Scientist: The target is the Co-chaperone DjlA N-terminal domain-containing protein from Pseudomonadota: MGEEVITLDTRLVMAASLIYMSSIDGTIAQQEWGQLKTVVGGDDDLLEAGLDYVRDTPLDKFLADAPALLNRDQRKCILLNVYDSLLSDGTIEPEEESLFDKFLEKFEFTRESIKNELDALFVKNNTKVIGI

The starting antibody Fv, numbered sequentially along each chain, is: VH: EVQLQQSGAELVRAGSSVKMSCKASGYTFTSYGMNWVKQRPGQGLEWIGYIRPYSGITKYNEKFKGKTTLTVDKSSSTAYMQLRSLTSEDSAVYFCARDVLIKGSFIMDYWGQGTTLTVSS VL: DIQMTQTTSSLSASLGDRVTISCRASQDIYKSLNWYQQKPDGTVSLLIYYASNLQSGVPSRFSGSGSGTDYSLTISNLEQEDIATYFCQQSSKLPYTFGGGTKLEIK

Here is the predicted structure of the unmutated complex.
Amino acid sequence: MGEEVITLDTRLVMAASLIYMSSIDGTIAQQEWGQLKTVVGGDDDLLEAGLDYVRDTPLDKFLADAPALLNRDQRKCILLNVYDSLLSDGTIEPEEESLFDKFLEKFEFTRESIKNELDALFVKNNTKVIGI
Amino acid sequence: EVQLQQSGAELVRAGSSVKMSCKASGYTFTSYGMNWVKQRPGQGLEWIGYIRPYSGITKYNEKFKGKTTLTVDKSSSTAYMQLRSLTSEDSAVYFCARDVLIKGSFIMDYWGQGTTLTVSS
Amino acid sequence: DIQMTQTTSSLSASLGDRVTISCRASQDIYKSLNWYQQKPDGTVSLLIYYASNLQSGVPSRFSGSGSGTDYSLTISNLEQEDIATYFCQQSSKLPYTFGGGTKLEIK
């Protein structure tokens, strides 16, 4: 447990990934900020650090640098949380799908390699079948 | 429509301070940041810093740290910039510009009309 | 700080001409390059963001291109309203920095 110190870099990659994805089809409005906050467990300081990072780092540089900071389990965790945030927002837009494909490529995954996990996320987020 | 209305021209003495304003309308003020930019005649544009109105968090170009203070009043949707210890080097036009994150990039999509500051000896 | 260079400070062209304005960064800015237009009355407007994306309402005769350290703004079919000064600006790393500007005049 003491060895699982989450470095700012690892947590910052998660926050930045969510921020880049939520900004791809427009500006981050107040309501979208609330969703980002929920995904990071209400950690406002982490989200502010993420915004500061994104301001100082182009998307393509982030995608080039980030994978080296992560092991495979961390990469998968981030990919799934990013995709889950898109599904919880409603319909995934074409630009969001395209950016997610870039994340997959840079993190060395394919949609096929995580198909079961993505399918589970669709089921989890399909709350309309319960009437919600 | 997005509008950024800046306060009027200022003529001030060297050594004093000035505070200028940028009133936003046509959008949710707390959802977007605000940049400030300096333009001296013939010297182009310099980025001063930004403020995020929701949190009050600021970031300054190091060149302007100690010279400038950025603040907001959320209730009036107004951003402010204070310049202190004025010298002739501070004579310029100062712009506010809305800070927007779109497609993974921060841009300055709408600009105020500018406030002209003249510092007299 | 990232230095942005526009080597041409002033440029004259005729109505209908194609004009290219260059901008060079002191290091790779990963296409995080914006173009602004400042009209003679001082009004500043965003034209292009992220090297090549046209801002809403900007005429299609404006286009941007480039990667790495070298970027350009092209204006095809010059019109009278294009009399302005054009600034590039990098947003890849703080502090944001601007080129020195290129003043465009119509003969």

Colleague: All structures and binding effects here are predicted from modelled interfaces, not measured.

Scientist: What does light Y30->I + L94->F do? Light Y30 rests on target P58, while L94 lies against target R55 and has a backbone hydrogen bond to D56.

Colleague: This variant is predicted to bind far worse. It has no reliable placement on the target, so there are no new contacts to explain why.

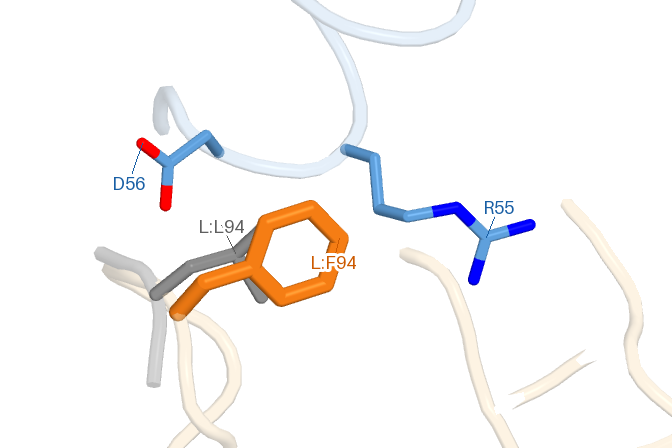
Light L94->F near target R55 and D56, with the old side chain gray, the new one orange and target residues blue. Dashes in these pictures mark polar contacts in a single prediction; the text follows the consensus of the predictions, so the two can differ.

Scientist: And heavy Y50->D + K103->F? Heavy Y50 hydrogen-bonds to target D52 and R55. Heavy K103 bonds backbone to backbone with target S23 and forms a salt bridge with E95.

Colleague: The pair is predicted to destabilize the complex greatly. Its geometry is uncertain, but phenylalanine cannot keep the salt bridge, and aspartate might repel target D52.

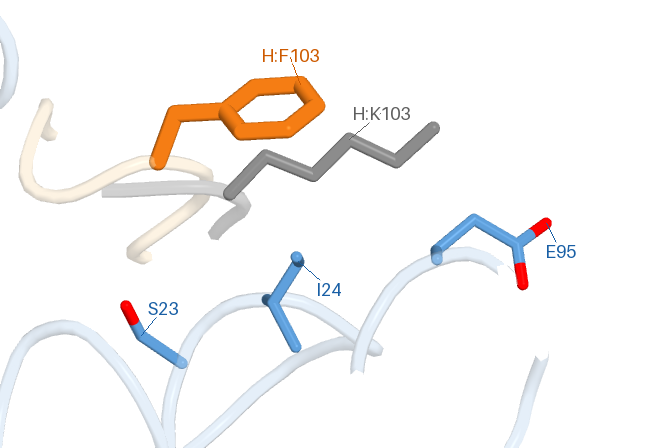
Heavy K103->F with target S23, I24 and E95.

Scientist: What about heavy I102->K + light S92->D? The isoleucine sits against target G26, the serine against target P58.

Colleague: They are expected to hurt badly. Lysine still meets G26, but aspartate only grazes target R55, D56 and P58. An acid near D56 may be unwelcome, though either mutation could be responsible.

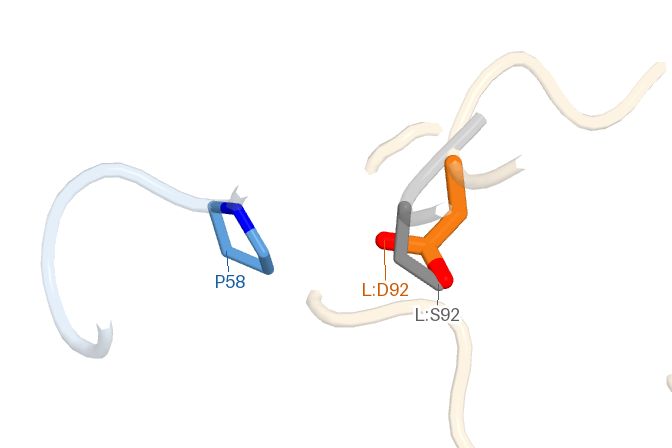
Light S92->D beside target P58.

Scientist: How does heavy S31->D + light S32->V fare? Heavy S31 brushes target I28 and Q30, and light S32 hardly reaches target P58.

Colleague: It is predicted to boost binding, and both mutations enter the best design so far. Valine settles against P58, while aspartate only brushes Q30. A nonpolar group plausibly suits the proline ring, but the two effects are not separated.

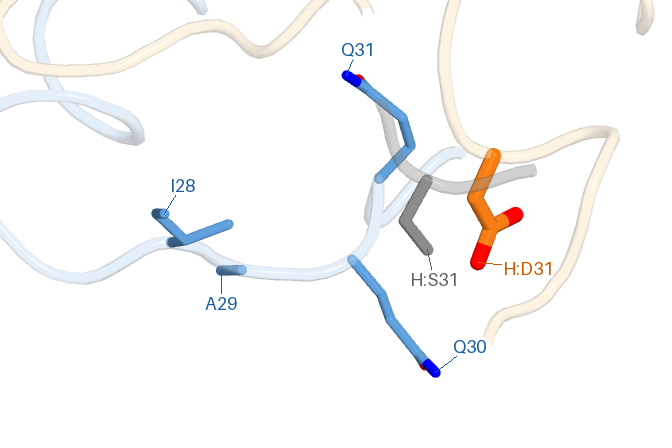
Heavy S31->D with target I28, A29, Q30 and Q31.

Scientist: Suppose we add heavy G104->A + light S92->A. The glycine's backbone hydrogen-bonds to target S23, and the serine contacts target P58.

Colleague: Predicted binding is about the same, so neither is kept. Heavy A104 retains the bond and adds contact with target Y20 and L59, while light A92 stays on P58. The extra packing brings no evident gain.

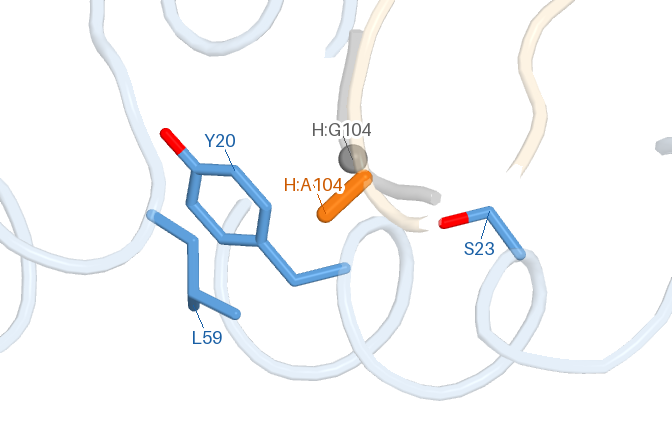
Heavy G104->A among target Y20, S23 and L59.

Scientist: And light S92->N + K93->H? The serine leans on target P58, and the lysine just skims target D56.

Colleague: That is predicted to diminish binding. Asparagine has only faint contact with target R55 through P58, and histidine with R55 and D56. Heavy K103 gains contact with target I24, but looser packing at the proline may outweigh that.

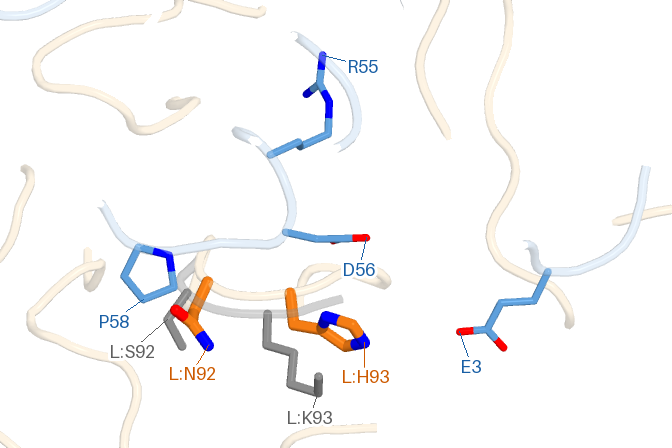
Light S92->N + K93->H with target E3, R55, D56 and P58.

Scientist: What happens with heavy K103->E + light S92->R? The lysine holds target S23 and E95, and the serine meets target P58.

Colleague: Binding is predicted to be much worse, with no dependable bound arrangement. Glutamate would face a like charge at E95, and arginine may crowd P58, but both explanations are conjecture.

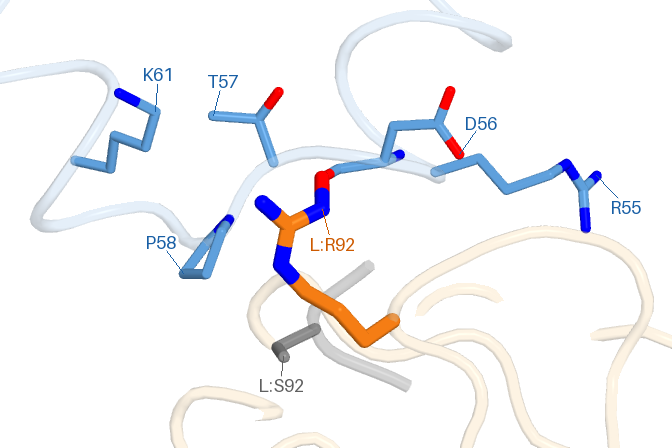
Light S92->R near target R55, D56, T57, P58 and K61.

Scientist: How about heavy Y50->L + light Y30->S? The heavy tyrosine hydrogen-bonds to target D52 and R55, and the light one covers target P58.

Colleague: This combination is expected to hurt. Leucine still lies against R55 and serine against P58, but the heavy tyrosine's hydrogen bonds disappear. That loss, or the smaller surface offered to the proline, may be the cost.

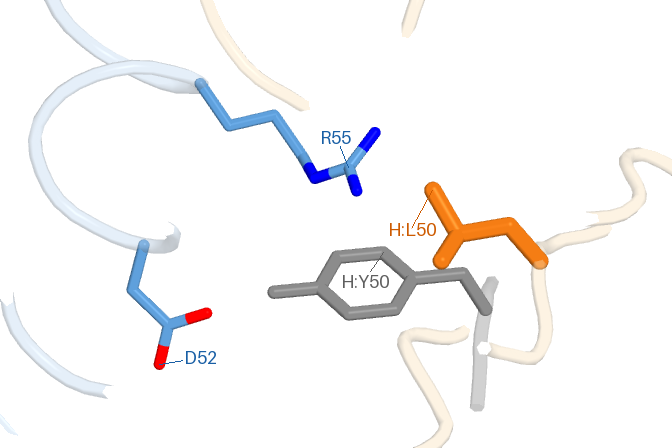
Heavy Y50->L beside target D52 and R55.

Scientist: What of heavy K103->R + light Q55->H? The lysine engages target S23 and E95, while the glutamine has no consistent target contact.

Colleague: Predicted stability is essentially unchanged, and neither is adopted. Arginine keeps the backbone bond and the salt bridge, and histidine finds no steady partner. Either positive side chain seems to serve at heavy 103.

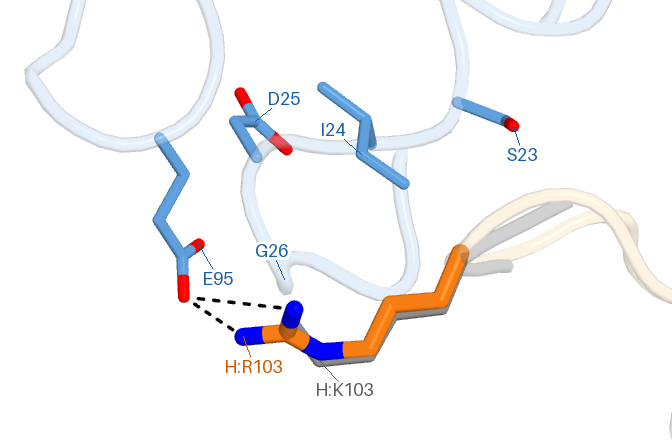
Heavy K103->R with target S23 through G26 and E95.

Scientist: And light S91->D + S92->G? Light S91 grazes target R55, and light S92 rests on target P58.

Colleague: They are expected to make little difference, so both serines stay. Aspartate still only grazes R55, forming no salt bridge. Glycine trades the proline contact for a hydrogen bond between its backbone and that of target T57, perhaps an even exchange.

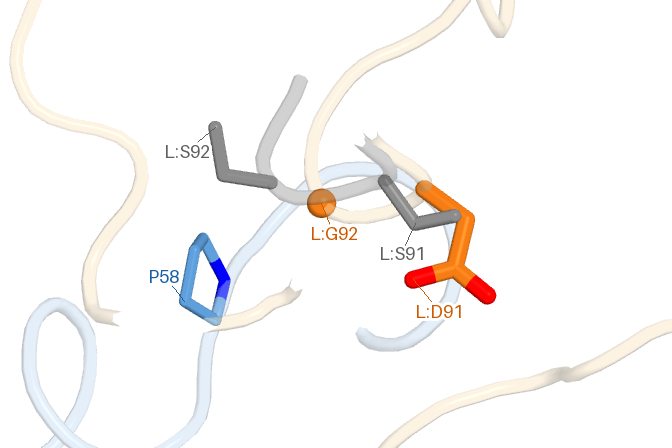
Light S91->D + S92->G near target P58.

Scientist: What does light L94->V do alone? The leucine contacts target R55 and has a backbone hydrogen bond to D56.

Colleague: The variant is predicted to bind about equally well, and leucine stays. Valine preserves those interactions, and light Y96 gains a hydrogen bond to the backbone of target R55. A shorter aliphatic side chain apparently suffices.

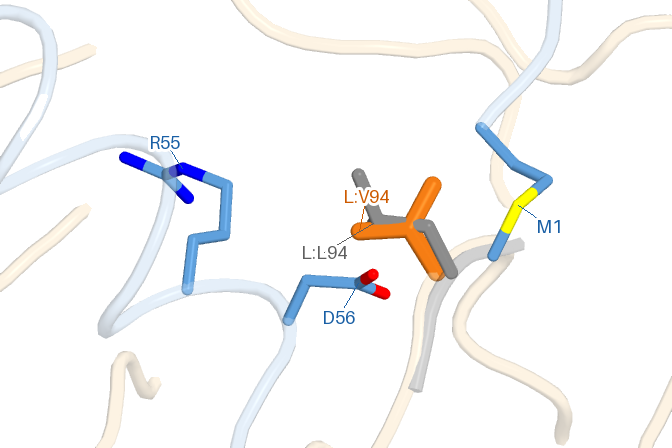
Light L94->V with target M1, R55 and D56.

Scientist: And heavy G104->K, where the glycine's backbone bonds to target S23?

Colleague: It is predicted to destabilize the complex severely. Lysine reaches target L59, and heavy D31 meets target Q30, but the S23 bond is lost. The long, charged side chain probably displaces this part of CDR-H3.

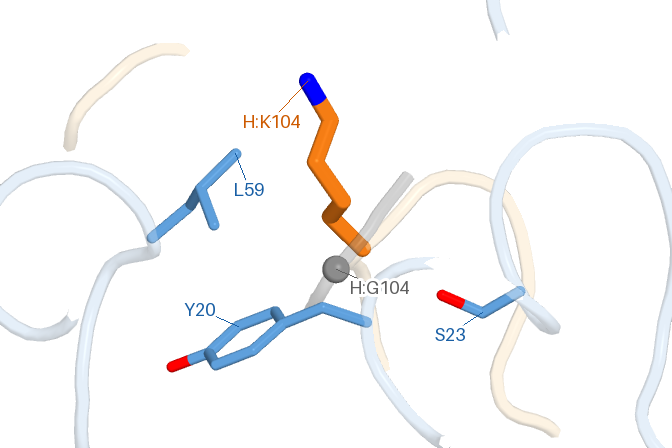
Heavy G104->K among target Y20, S23 and L59.

Scientist: What about heavy Y54->V + G104->E? The tyrosine has no lasting target contact, and the glycine has that bond to target S23.

Colleague: Together they are predicted to diminish binding sharply. Valine contacts target Q30, glutamate target L59, and light Y30 target D60, yet the S23 bond vanishes again. The resemblance to lysine points toward heavy 104, without clearing the valine.

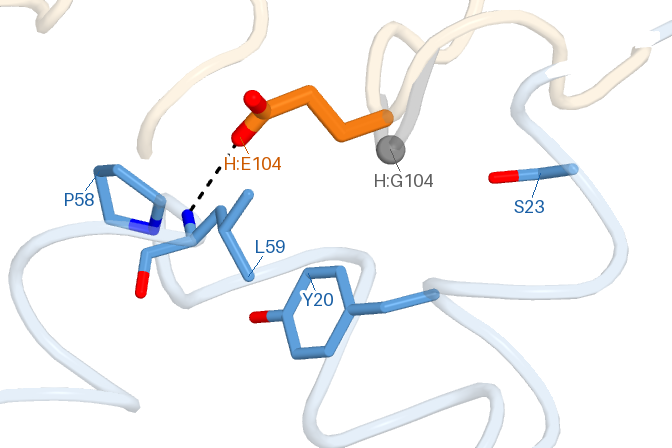
Heavy G104->E with target Y20, S23, P58 and L59.

Scientist: How does heavy G104->L fare, replacing the same glycine bonded to target S23?

Colleague: It is predicted to bind worse, though the drop is smaller than with lysine. Leucine keeps the bond and nestles against target Y20, I24 and L59. Heavy D31 also reaches target A29, and heavy L101 gains a backbone bond with target I28. These gains do not explain the loss; bulk may strain the loop.

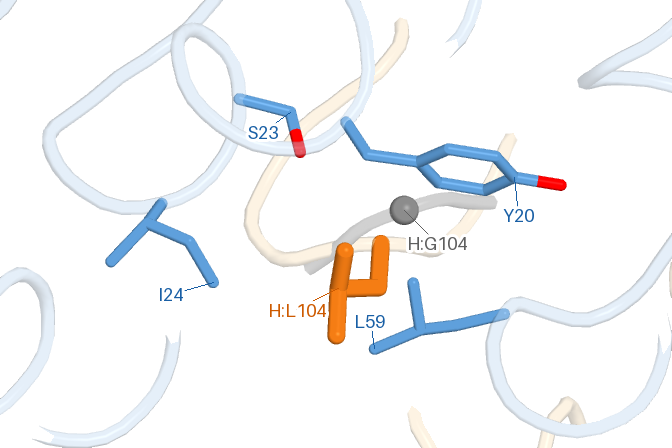
Heavy G104->L among target Y20, S23, I24 and L59.

Scientist: And heavy S55->N + light S92->A? The heavy serine hydrogen-bonds to target E48, and the light one touches target P58.

Colleague: The pair is predicted to stabilize the complex and joins the best design so far. Both interactions persist, though light Y96 loses its packing against target R55, so the contacts offer no clear explanation. Asparagine may reach E48 more comfortably, or alanine may suit the proline, but neither appears alone in any variant.

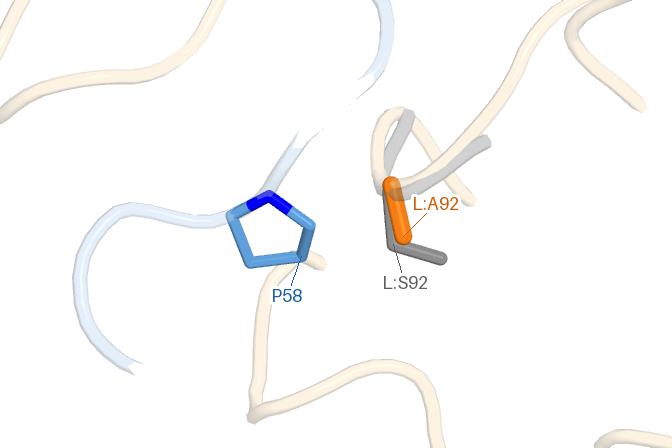
Light S92->A beside target P58.

Scientist: What happens with heavy F106->T? The phenylalanine lies against target V54 and R55.

Colleague: It is expected to help and is carried forward. Threonine hydrogen-bonds to R55. Heavy R52, L101 and K103 gain packing against target L51, R55 and L59, respectively, while heavy V100 leaves target T27 and heavy L101 leaves target S23. Heavy R52 also no longer sits close to target R55. A small polar group probably suits that arginine, and the rearrangement may ease repulsion.

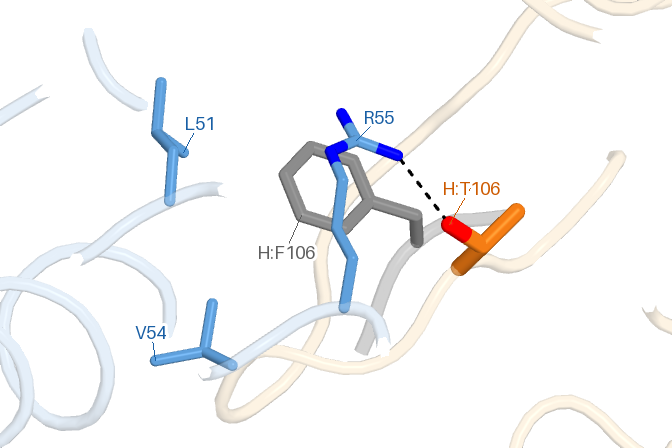
Heavy F106->T with target L51, V54 and R55.

Scientist: And heavy Y54->R? In the best design so far, the tyrosine rests against target Q30.

Colleague: Predicted binding hardly moves, so tyrosine stays. Arginine contacts target W33, and heavy K59 gains a salt bridge with target D52, but heavy R52 again approaches the like charge of target R55. These effects may cancel.

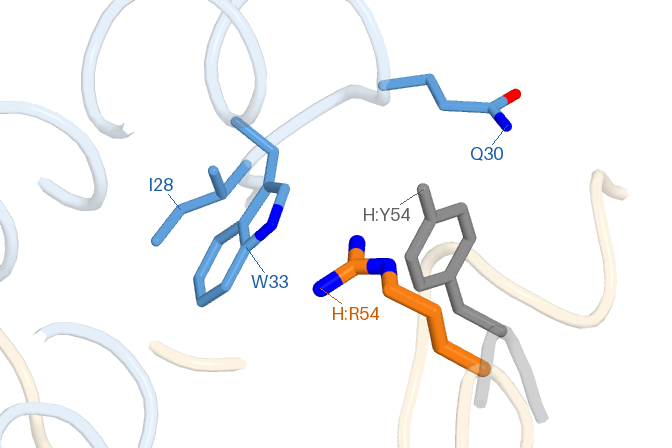
Heavy Y54->R near target I28, Q30 and W33.

Scientist: Which design comes out best overall?

Colleague: The one with heavy S31->D + S55->N + F106->T and light S32->V + S92->A. It is predicted to bind far better than the start, with a confidently modelled interface: VH: EVQLQQSGAELVRAGSSVKMSCKASGYTFTDYGMNWVKQRPGQGLEWIGYIRPYNGITKYNEKFKGKTTLTVDKSSSTAYMQLRSLTSEDSAVYFCARDVLIKGSTIMDYWGQGTTLTVSS VL: DIQMTQTTSSLSASLGDRVTISCRASQDIYKVLNWYQQKPDGTVSLLIYYASNLQSGVPSRFSGSGSGTDYSLTISNLEQEDIATYFCQQSAKLPYTFGGGTKLEIK

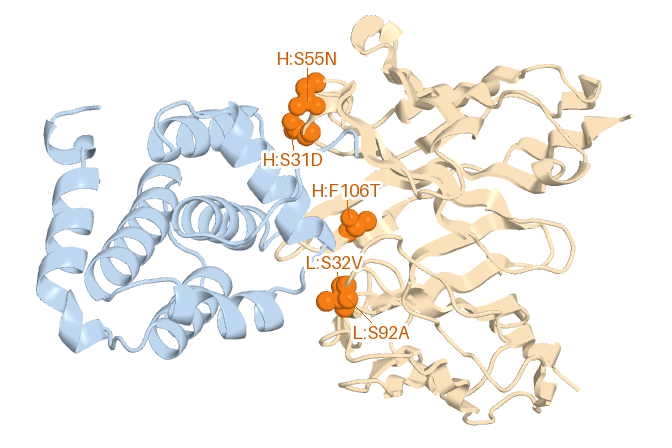
The final complex, with the target pale blue, the binder pale orange and side chains that differ from the start as orange spheres.

Scientist: So what does this target want from a binder?

Colleague: The predictions favor surrounding target R55 with an acid at heavy 99, a small hydrogen-bonding residue at heavy 106, and packing from heavy Y50 and L101. Light Y96 bonds to that arginine's backbone, and leucine or valine at light 94 keeps a backbone bond to target D56. Target E48 takes a positive charge from heavy R52 and a hydrogen bond from heavy N55.

Around target P58, they favor the ring of light Y30 and compact nonpolar residues at light 32 and 92. At target S23, they favor backbone bonds from CDR-H3, with lysine or arginine at heavy 103 and glycine, or perhaps alanine, at heavy 104.

They disfavor bulk at heavy 104, especially charged bulk. On weaker evidence from paired mutations, they also argue against replacing heavy Y50 or light Y30, removing the positive charge at heavy 103, or putting a residue larger than serine at light 92.